A protein surface that mixes apolar side chains with charged and polar ones poses a problem of desolvation. A binder must cover the apolar groups while offering new partners to any polar groups that it strips of water. The site considered here was of this kind, and spanned strands, loops and helical residues of the endodeoxyribonuclease RusA from Bifidobacterium.

Target sequence: MSTTGSLVLACHIDGTPATKGSYKPVRNRRTGKTLLVGMNRHEHEWRNRVARAVRSQWFVQHPTRPMPRLDAPLAVRAVFLLPRPKSVSPTARPWPTVSPDVDKLARCLLDALTDSGLIKDDSRVIHLDARKHYADPPRGQVGADITIQTLDKEES

Starting sequence of the 65-residue minibinder: QRPAALLLPLPSGRIYRLEAFPDGSVRVRDADRRPIRSFTVPYGPDESYRELRREAVRAARELLR

Predicted structure:
Amino acid sequence: MSTTGSLVLACHIDGTPATKGSYKPVRNRRTGKTLLVGMNRHEHEWRNRVARAVRSQWFVQHPTRPMPRLDAPLAVRAVFLLPRPKSVSPTARPWPTVSPDVDKLARCLLDALTDSGLIKDDSRVIHLDARKHYADPPRGQVGADITIQTLDKEES
Amino acid sequence: QRPAALLLPLPSGRIYRLEAFPDGSVRVRDADRRPIRSFTVPYGPDESYRELRREAVRAARELLR
């Protein structure tokens, strides 16, 4: 919380967050060729939701300005709000100490921010703060809350 | 059923979380997700989820400034 910068966007994304998946080899039954495909259709849908939410929220926050393609040092903060399975009580498991892994959630989010066009490349993110919580009332609904800040450059 | 959730940053630098419900009620939470206040916006069954979000943002900007 000591990083100084300008807030660019604060955005909530609806939907169950997805992780970045590895490609798996898949054999094409018709040709016999091996293809590398993404395993998680949910990942693609989530990335689309993130990109759409980011573009929509930009105009909520900045109604007269086109969305930039940020090519500056960035700080990203993300809180992933995950569905609690009905079989898991809040007293027995208050924290989501199970899959999905928070680093894989963040990886997918950063790819989706690039997809949105808001950031030039996820390598611009030099500070990442990512957390996961269950989306129990009153915390809110399943999704993700993110903030994106540009960081001040030190003077030389 | 499920509220439309939004983050609303203000010029002060504060970020609020708005939760707009299908009945037109809106709950405001601070950065720690603590409830601060609630209010109601005009919203009818013929209006889209997008319009609910717009009304919630408009009203919240007036009430929280």

Every structure and binding outcome described here came from computational prediction, and none was measured. Each mutant was made from the running best and compared with it. The starting design, which held that role at first, could not be placed reliably on the target.

## Mutant 1: R17N and R33E

R17N, in the binder's second strand, was combined with R33E, in a loop. Neither arginine had an assignable target contact. With both mutations engineered into the binder, the target was predicted to find it a looser partner. The mutant also lacked a reliable pose, so the loss could not be traced to either position. Both mutations were discarded.

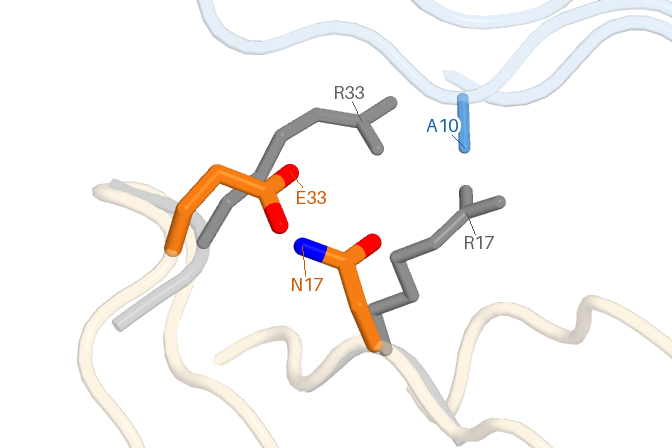
R17N and R33E in superposed designs, with old side chains in gray, new ones in orange and target Ala10 in blue. Here and below, any dashes link polar atoms that lie close in one sampled model; the text follows the consensus of the predictions, so the two can differ.

## Mutant 2: R29K

R29K exchanged one cation for another in the third strand, where Arg29 had no established partner. It rendered the modelled binder neither more nor less sticky toward the target. Lysine kept the charge with fewer hydrogen-bond donors, but the placement stayed uncertain, and the mutation was not retained.

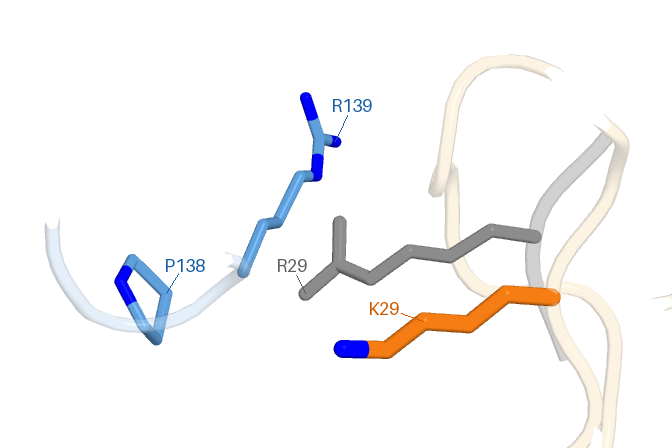
R29K, shown with target Pro138 and Arg139.

## Mutant 3: P9R

P9R replaced a first-strand proline whose contacts were undefined. Predicted affinity decreased relative to the running best. No dependable complex emerged to explain this, although exchanging a rigid ring for a long, flexible cation may have loosened the local backbone. Pro9 was kept.

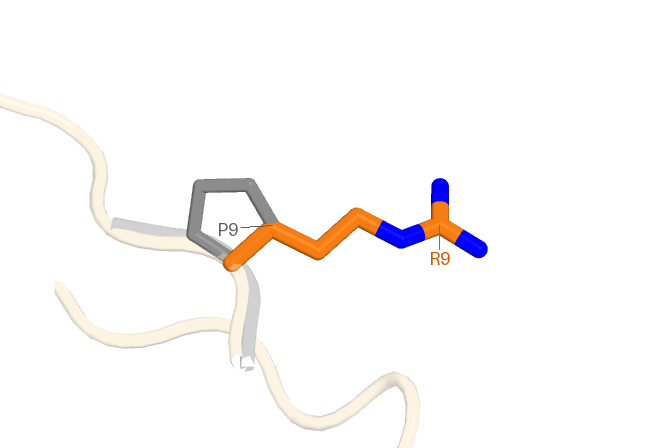
P9R in superposed designs, with no target residue near enough to be drawn.

## Mutant 4: R29L

R29L put a branched hydrocarbon in place of binder Arg29, which had no known contact. In silico, affinity for the target was essentially unaltered. The pose remained unresolved, and the result suggested that the charge at this position mattered little to the starting design. Leucine was not adopted.

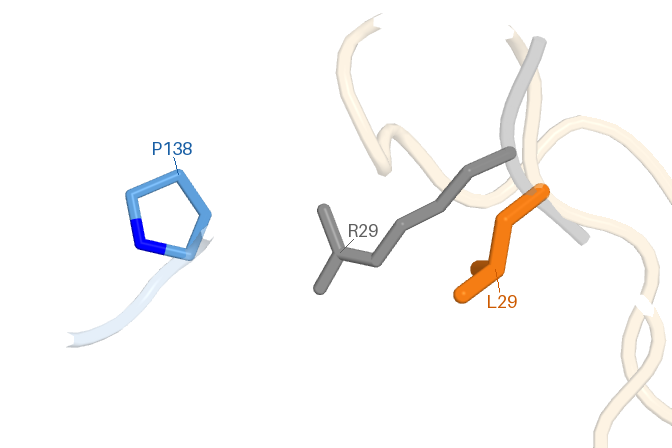
R29L, shown with target Pro138.

## Mutant 5: L6K and R33N

L6K added a charge to the first strand, while R33N removed one from the loop. Neither original residue had a defined place on the target. Predicted target binding was diminished. With no trustworthy pose, the contacts offered no explanation and the two effects could not be separated. Neither mutation went forward.

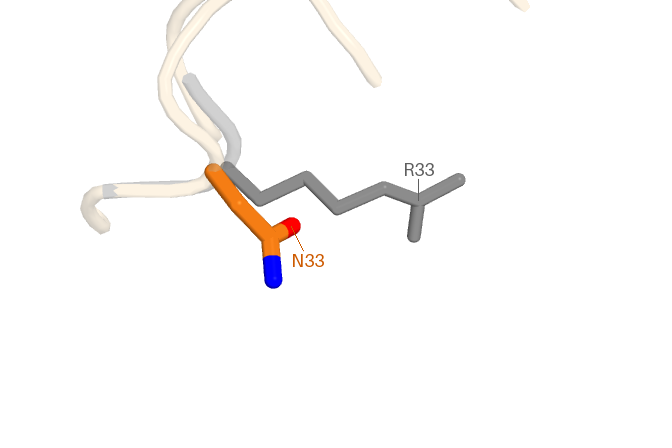
R33N in superposed designs, with no target residue close enough to appear.

## Mutant 6: I15V

I15V shortened binder Ile15, a second-strand residue without assigned contacts, by one carbon. The target was expected to find this mutant a looser partner. Both residues are β-branched and suit a strand, so lost apolar surface seemed a likelier cause than altered backbone preference, though no reliable pose was available to support this. Ile15 stayed.

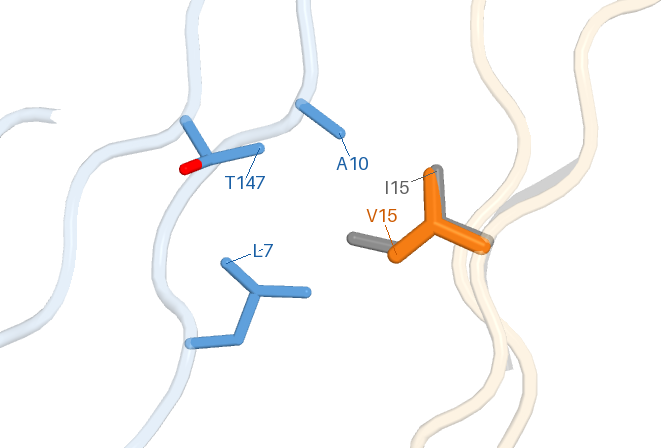
I15V, shown with target Leu7, Ala10 and Thr147.

## Mutant 7: A4S

A4S added a hydroxyl to the first strand, where Ala4 had no identifiable partner. The mutation left the binder about as sticky toward the target as before in the prediction. This small gain in polarity did not settle the binder's placement, and it was not carried forward.

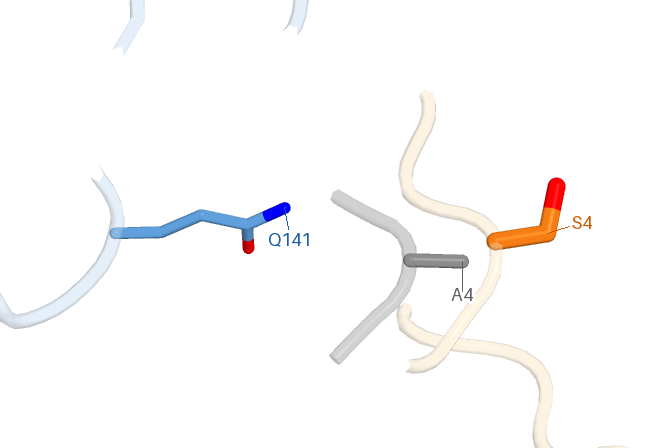
A4S, shown with target Gln141.

## Mutant 8: L7V and R61T

L7V shortened a first-strand side chain, and R61T placed a threonine in the binder's helix. No contacts could be assigned to either old residue. Computed affinity fell below that of the running best. The complex was again uncertain. A smaller apolar group or the poor helix propensity of threonine could each have contributed, and both mutations were dropped.

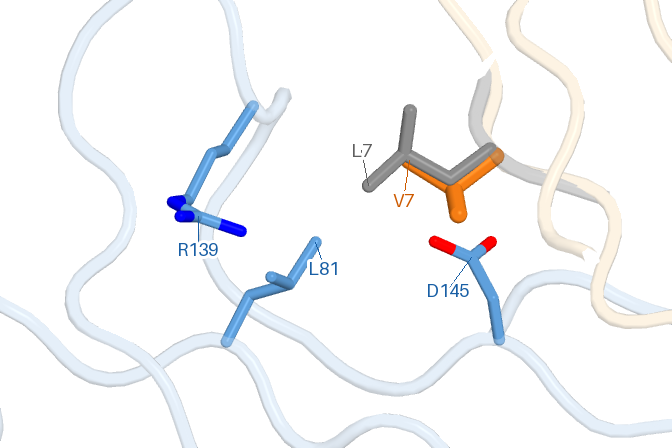
L7V in superposed designs, shown with target Leu81, Arg139 and Asp145.

## Mutant 9: R29F

R29F introduced an aromatic ring at binder Arg29, for which no partner had been established. In silico, it had no appreciable effect on affinity, and the binder still had no settled orientation. Lysine, leucine and phenylalanine had thus all been tolerated without benefit, implying little selectivity here in this background. Arg29 remained.

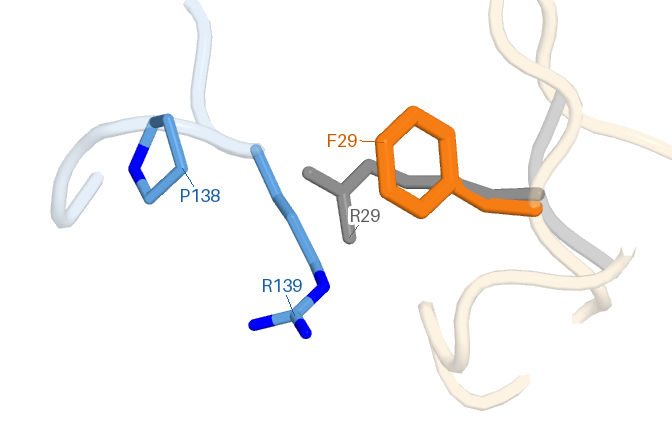
R29F, shown with target Pro138 and Arg139.

## Mutant 10: L7F and R29A

L7F enlarged binder Leu7, and R29A cut Arg29 back to a methyl group. The contacts of both were undefined. Binding to the target was predicted to be diminished, and the mutant gave no credible pose. The earlier tolerance at position 29 cast some suspicion on L7F, but alanine had not been tested there alone. Neither was kept.

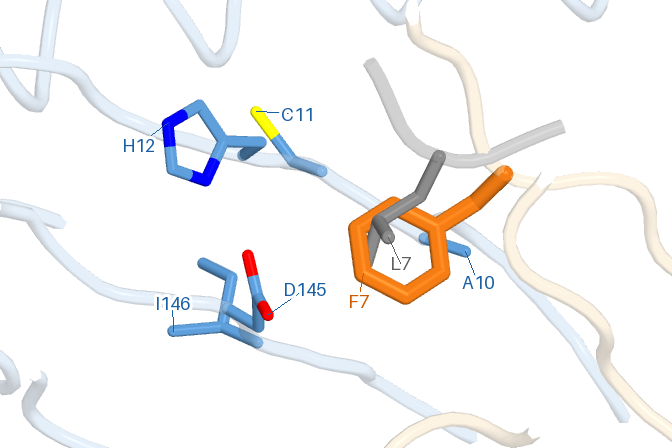
L7F, shown with target Ala10, Cys11, His12, Asp145 and Ile146.

## Mutant 11: R33Y

R33Y placed a phenol ring in the binder's loop, where Arg33 had no assignable contact. With this mutation, the target was predicted to find the binder a far tighter partner.

A well-defined complex appeared for the first time. Tyr33 lay against target Val79, Arg139 and Asp145, and formed a hydrogen bond with Asp145. Tyrosine probably suited this mixed patch because its ring could cover apolar surface while its hydroxyl satisfied a carboxylate. Arginine might have been repelled by target Arg139, and neither glutamate nor asparagine, each tried alongside another mutation, offered a comparable ring. The R33Y mutant became the running best.

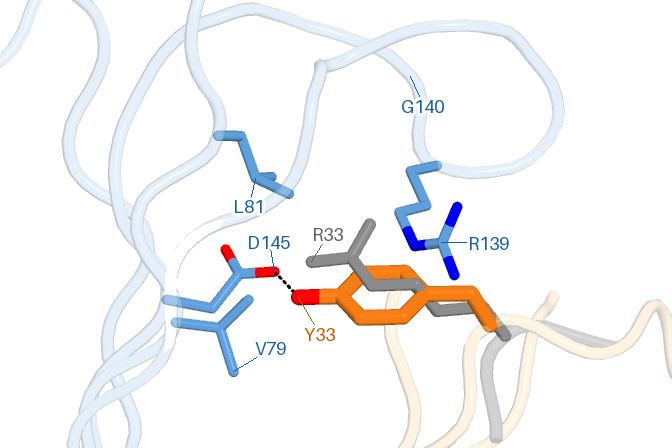
R33Y, shown with target Val79, Leu81, Arg139, Gly140 and Asp145.

## Mutant 12: L7S and R29W

L7S was combined with R29W. Binder Leu7 had rested against target Ala10, Cys11, His12 and Asp145, with its backbone hydrogen-bonded to Gln57. Binder Arg29 had touched target Pro138 and donated a hydrogen bond to its backbone. The pair rendered the modelled binder much less sticky toward the target.

The defined pose was lost. Serine would have withdrawn most of the apolar surface at position 7, and tryptophan may have been too bulky beside target Pro138, but their shares of the loss were unknown. Both were rejected.

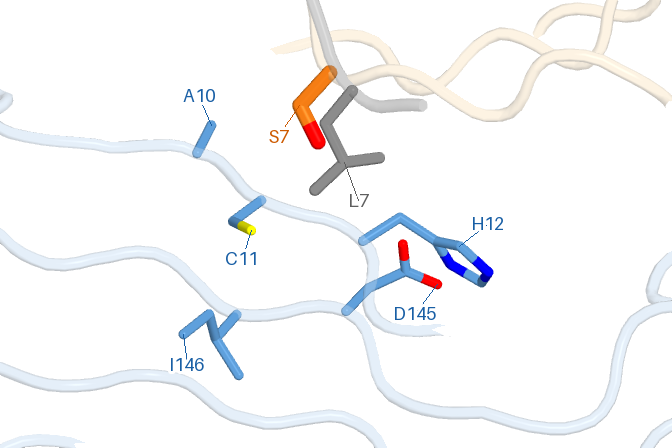
L7S, shown with target Ala10, Cys11, His12, Asp145 and Ile146.

## Mutant 13: D32E

D32E lengthened an acidic loop residue next to binder Tyr33. Asp32 had made no persistent contact with the target. Predicted affinity roughly matched that of the running best.

Glu32 reached target Arg77 and formed a salt bridge. An exposed ion pair often gains little more than it costs in desolvation and side-chain freedom, which may explain the lack of benefit. The running best kept Asp32.

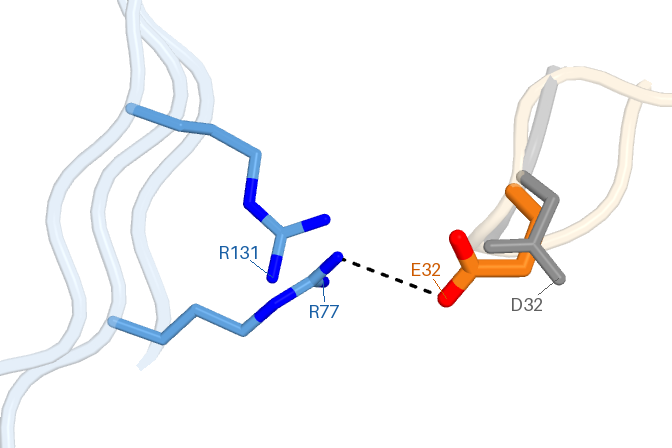
D32E, shown with target Arg77 and Arg131.

## Mutant 14: L7R

L7R introduced a cation where binder Leu7 had met target Ala10, Cys11, His12 and Asp145 and had made a backbone hydrogen bond to Gln57. In silico, it lowered affinity for the target sharply.

The binder could no longer be placed with confidence, despite the possibility of pairing with target Asp145. This single mutation isolated position 7, and suggested that its patch was poorly suited to a long, charged group. The losses in mutants carrying valine, phenylalanine or serine were consistent with a preference for leucine's size and shape, though each had included a second mutation. Leu7 was retained.

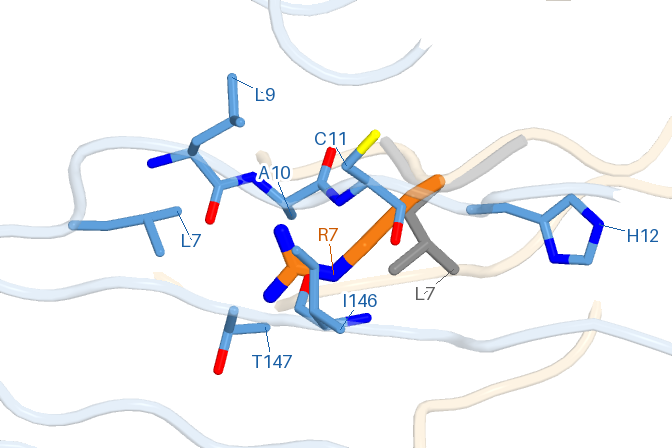
L7R in superposed designs, shown with target residues including Leu7, Ala10, Cys11 and His12.

## Mutant 15: A5V

A5V enlarged a first-strand alanine that had touched target His12 and Gln141. Predicted target binding was enhanced.

Val5 met the same two residues, while binder Arg17 lost a hydrogen bond to target His12, so new partners did not account for the gain. The added methyl groups may have filled the space more closely, or valine's preference for strands may have steadied the binder. A5V joined R33Y in the running best.

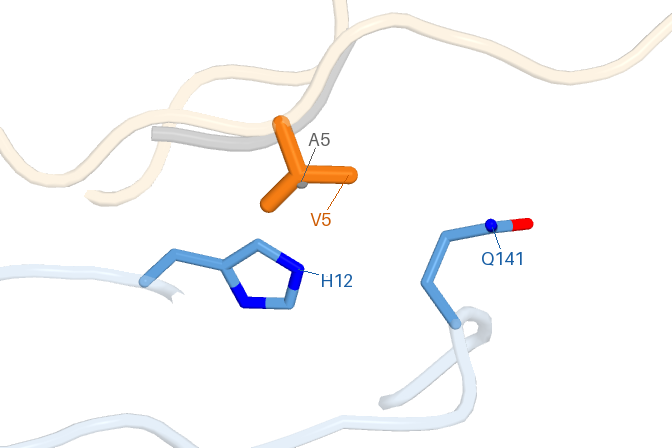
A5V, shown with target His12 and Gln141.

## Mutant 16: P9S and R17L

P9S was paired with R17L. Binder Pro9 had nestled against target Leu7, Ala10 and Gln61. Binder Arg17 had formed a salt bridge with target Asp145 and a hydrogen bond to the backbone of Arg139. The target was expected to find the double mutant a much looser partner.

No reliable pose survived. Serine lacked proline's rigid apolar ring, and leucine could make neither of arginine's polar interactions. Either deficit might have sufficed, in keeping with the earlier losses for P9R and for the mutant containing R17N. Both mutations were discarded.

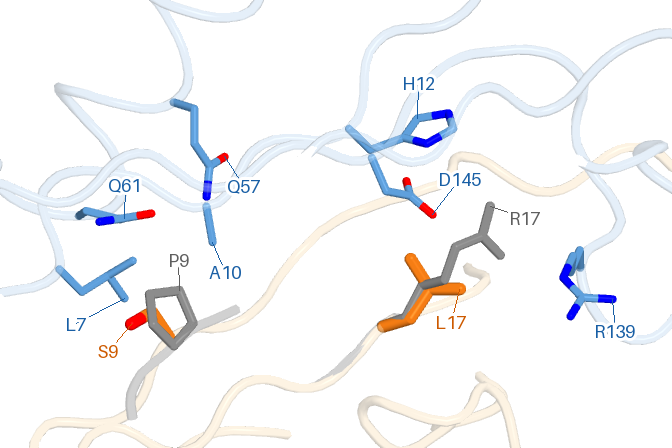
P9S and R17L in superposed designs, shown with target residues including Leu7, Ala10, Gln61, Arg139 and Asp145.

## Mutant 17: L10M

L10M replaced a first-strand leucine that had no lasting contact with the target. It made the binder no more or less sticky in the prediction. Met10 likewise found no steady partner, so this conservative exchange probably lay outside the interface. It was not adopted.

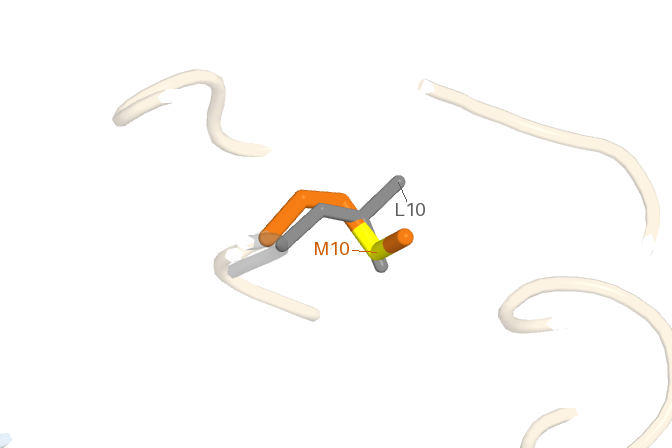
L10M, with no target residue near enough to be drawn.

## Mutant 18: A31L and D32E

A31L and D32E altered adjacent loop residues of the binder, neither of which had consistently touched the target. Computed affinity increased relative to the running best.

The backbone of Leu31 formed a hydrogen bond with target Arg77, and Glu32 made salt bridges with both Arg77 and Arg131. Binder Tyr33 also regained a contact with target Val79 that had lapsed in the running best. D32E alone had been neutral before A5V was adopted, so leucine may have helped to position the loop and its carboxylate. A31L was never tested alone, however, and the gain could be assigned only to the pair. Both were kept.

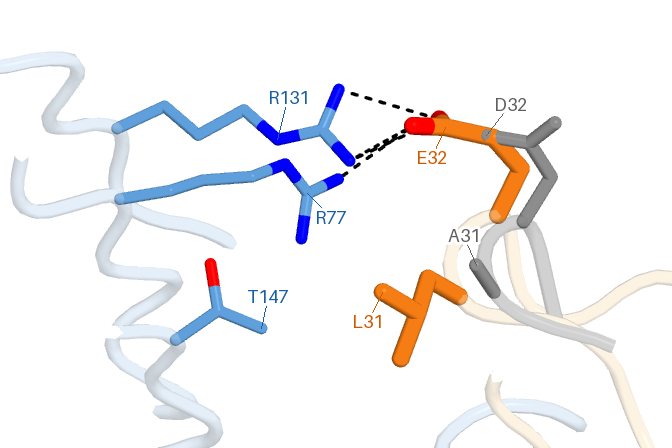
A31L and D32E, shown with target Arg77, Arg131 and Thr147.

## The resulting design

The best design overall carried A5V, A31L, D32E and R33Y. It had a confidently modelled interface and was predicted to bind far better than the starting design.

Final sequence: QRPAVLLLPLPSGRIYRLEAFPDGSVRVRDLEYRPIRSFTVPYGPDESYRELRREAVRAARELLR

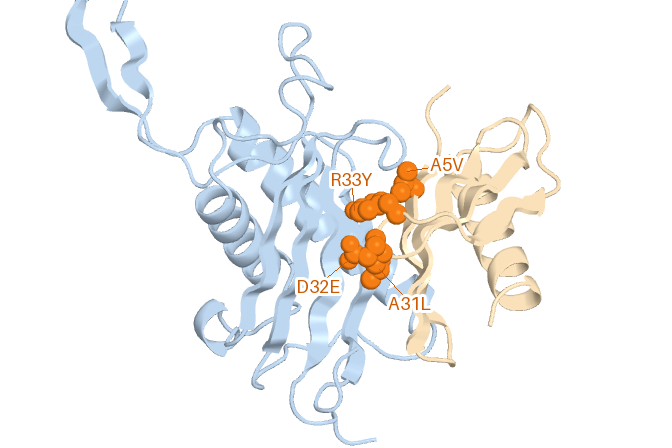
The whole final complex, with the target in pale blue, the binder in pale orange and side chains that differ from the start as orange spheres.

## What the predictions favored

The predictions most clearly favored tyrosine at binder position 33, with its ring against target Val79 and Arg139 and a hydrogen bond to Asp145. Beside it, they favored Leu31 and Glu32 together, presenting a backbone hydrogen bond and a carboxylate to the basic patch of target Arg77 and Arg131. Binder Arg17 supplied the cation for target Asp145 and a donor for the backbone of Arg139.

Along the binder's first two strands, the models favored apolar side chains of moderate size. These were Val5 against target His12 and Gln141, Leu7 against target Ala10, Cys11 and His12, and Pro9 and Ile15 against target Leu7 and Ala10. Further contacts, never probed by mutation, joined binder Arg2 and Pro3 to target Gln141 and binder Arg53 to target Asp14. Binder position 10 tolerated methionine, while positions 4 and 29 appeared permissive only in tests made before a pose was defined.

The predictions argued against arginine at binder positions 7 and 9 and against shortening Ile15. On the weaker evidence of double mutants, they also disfavored resizing Leu7 or removing the charge of Arg17. An added salt bridge did not by itself improve predicted binding, and the largest gain came from a residue that combined apolar contact with a hydrogen bond.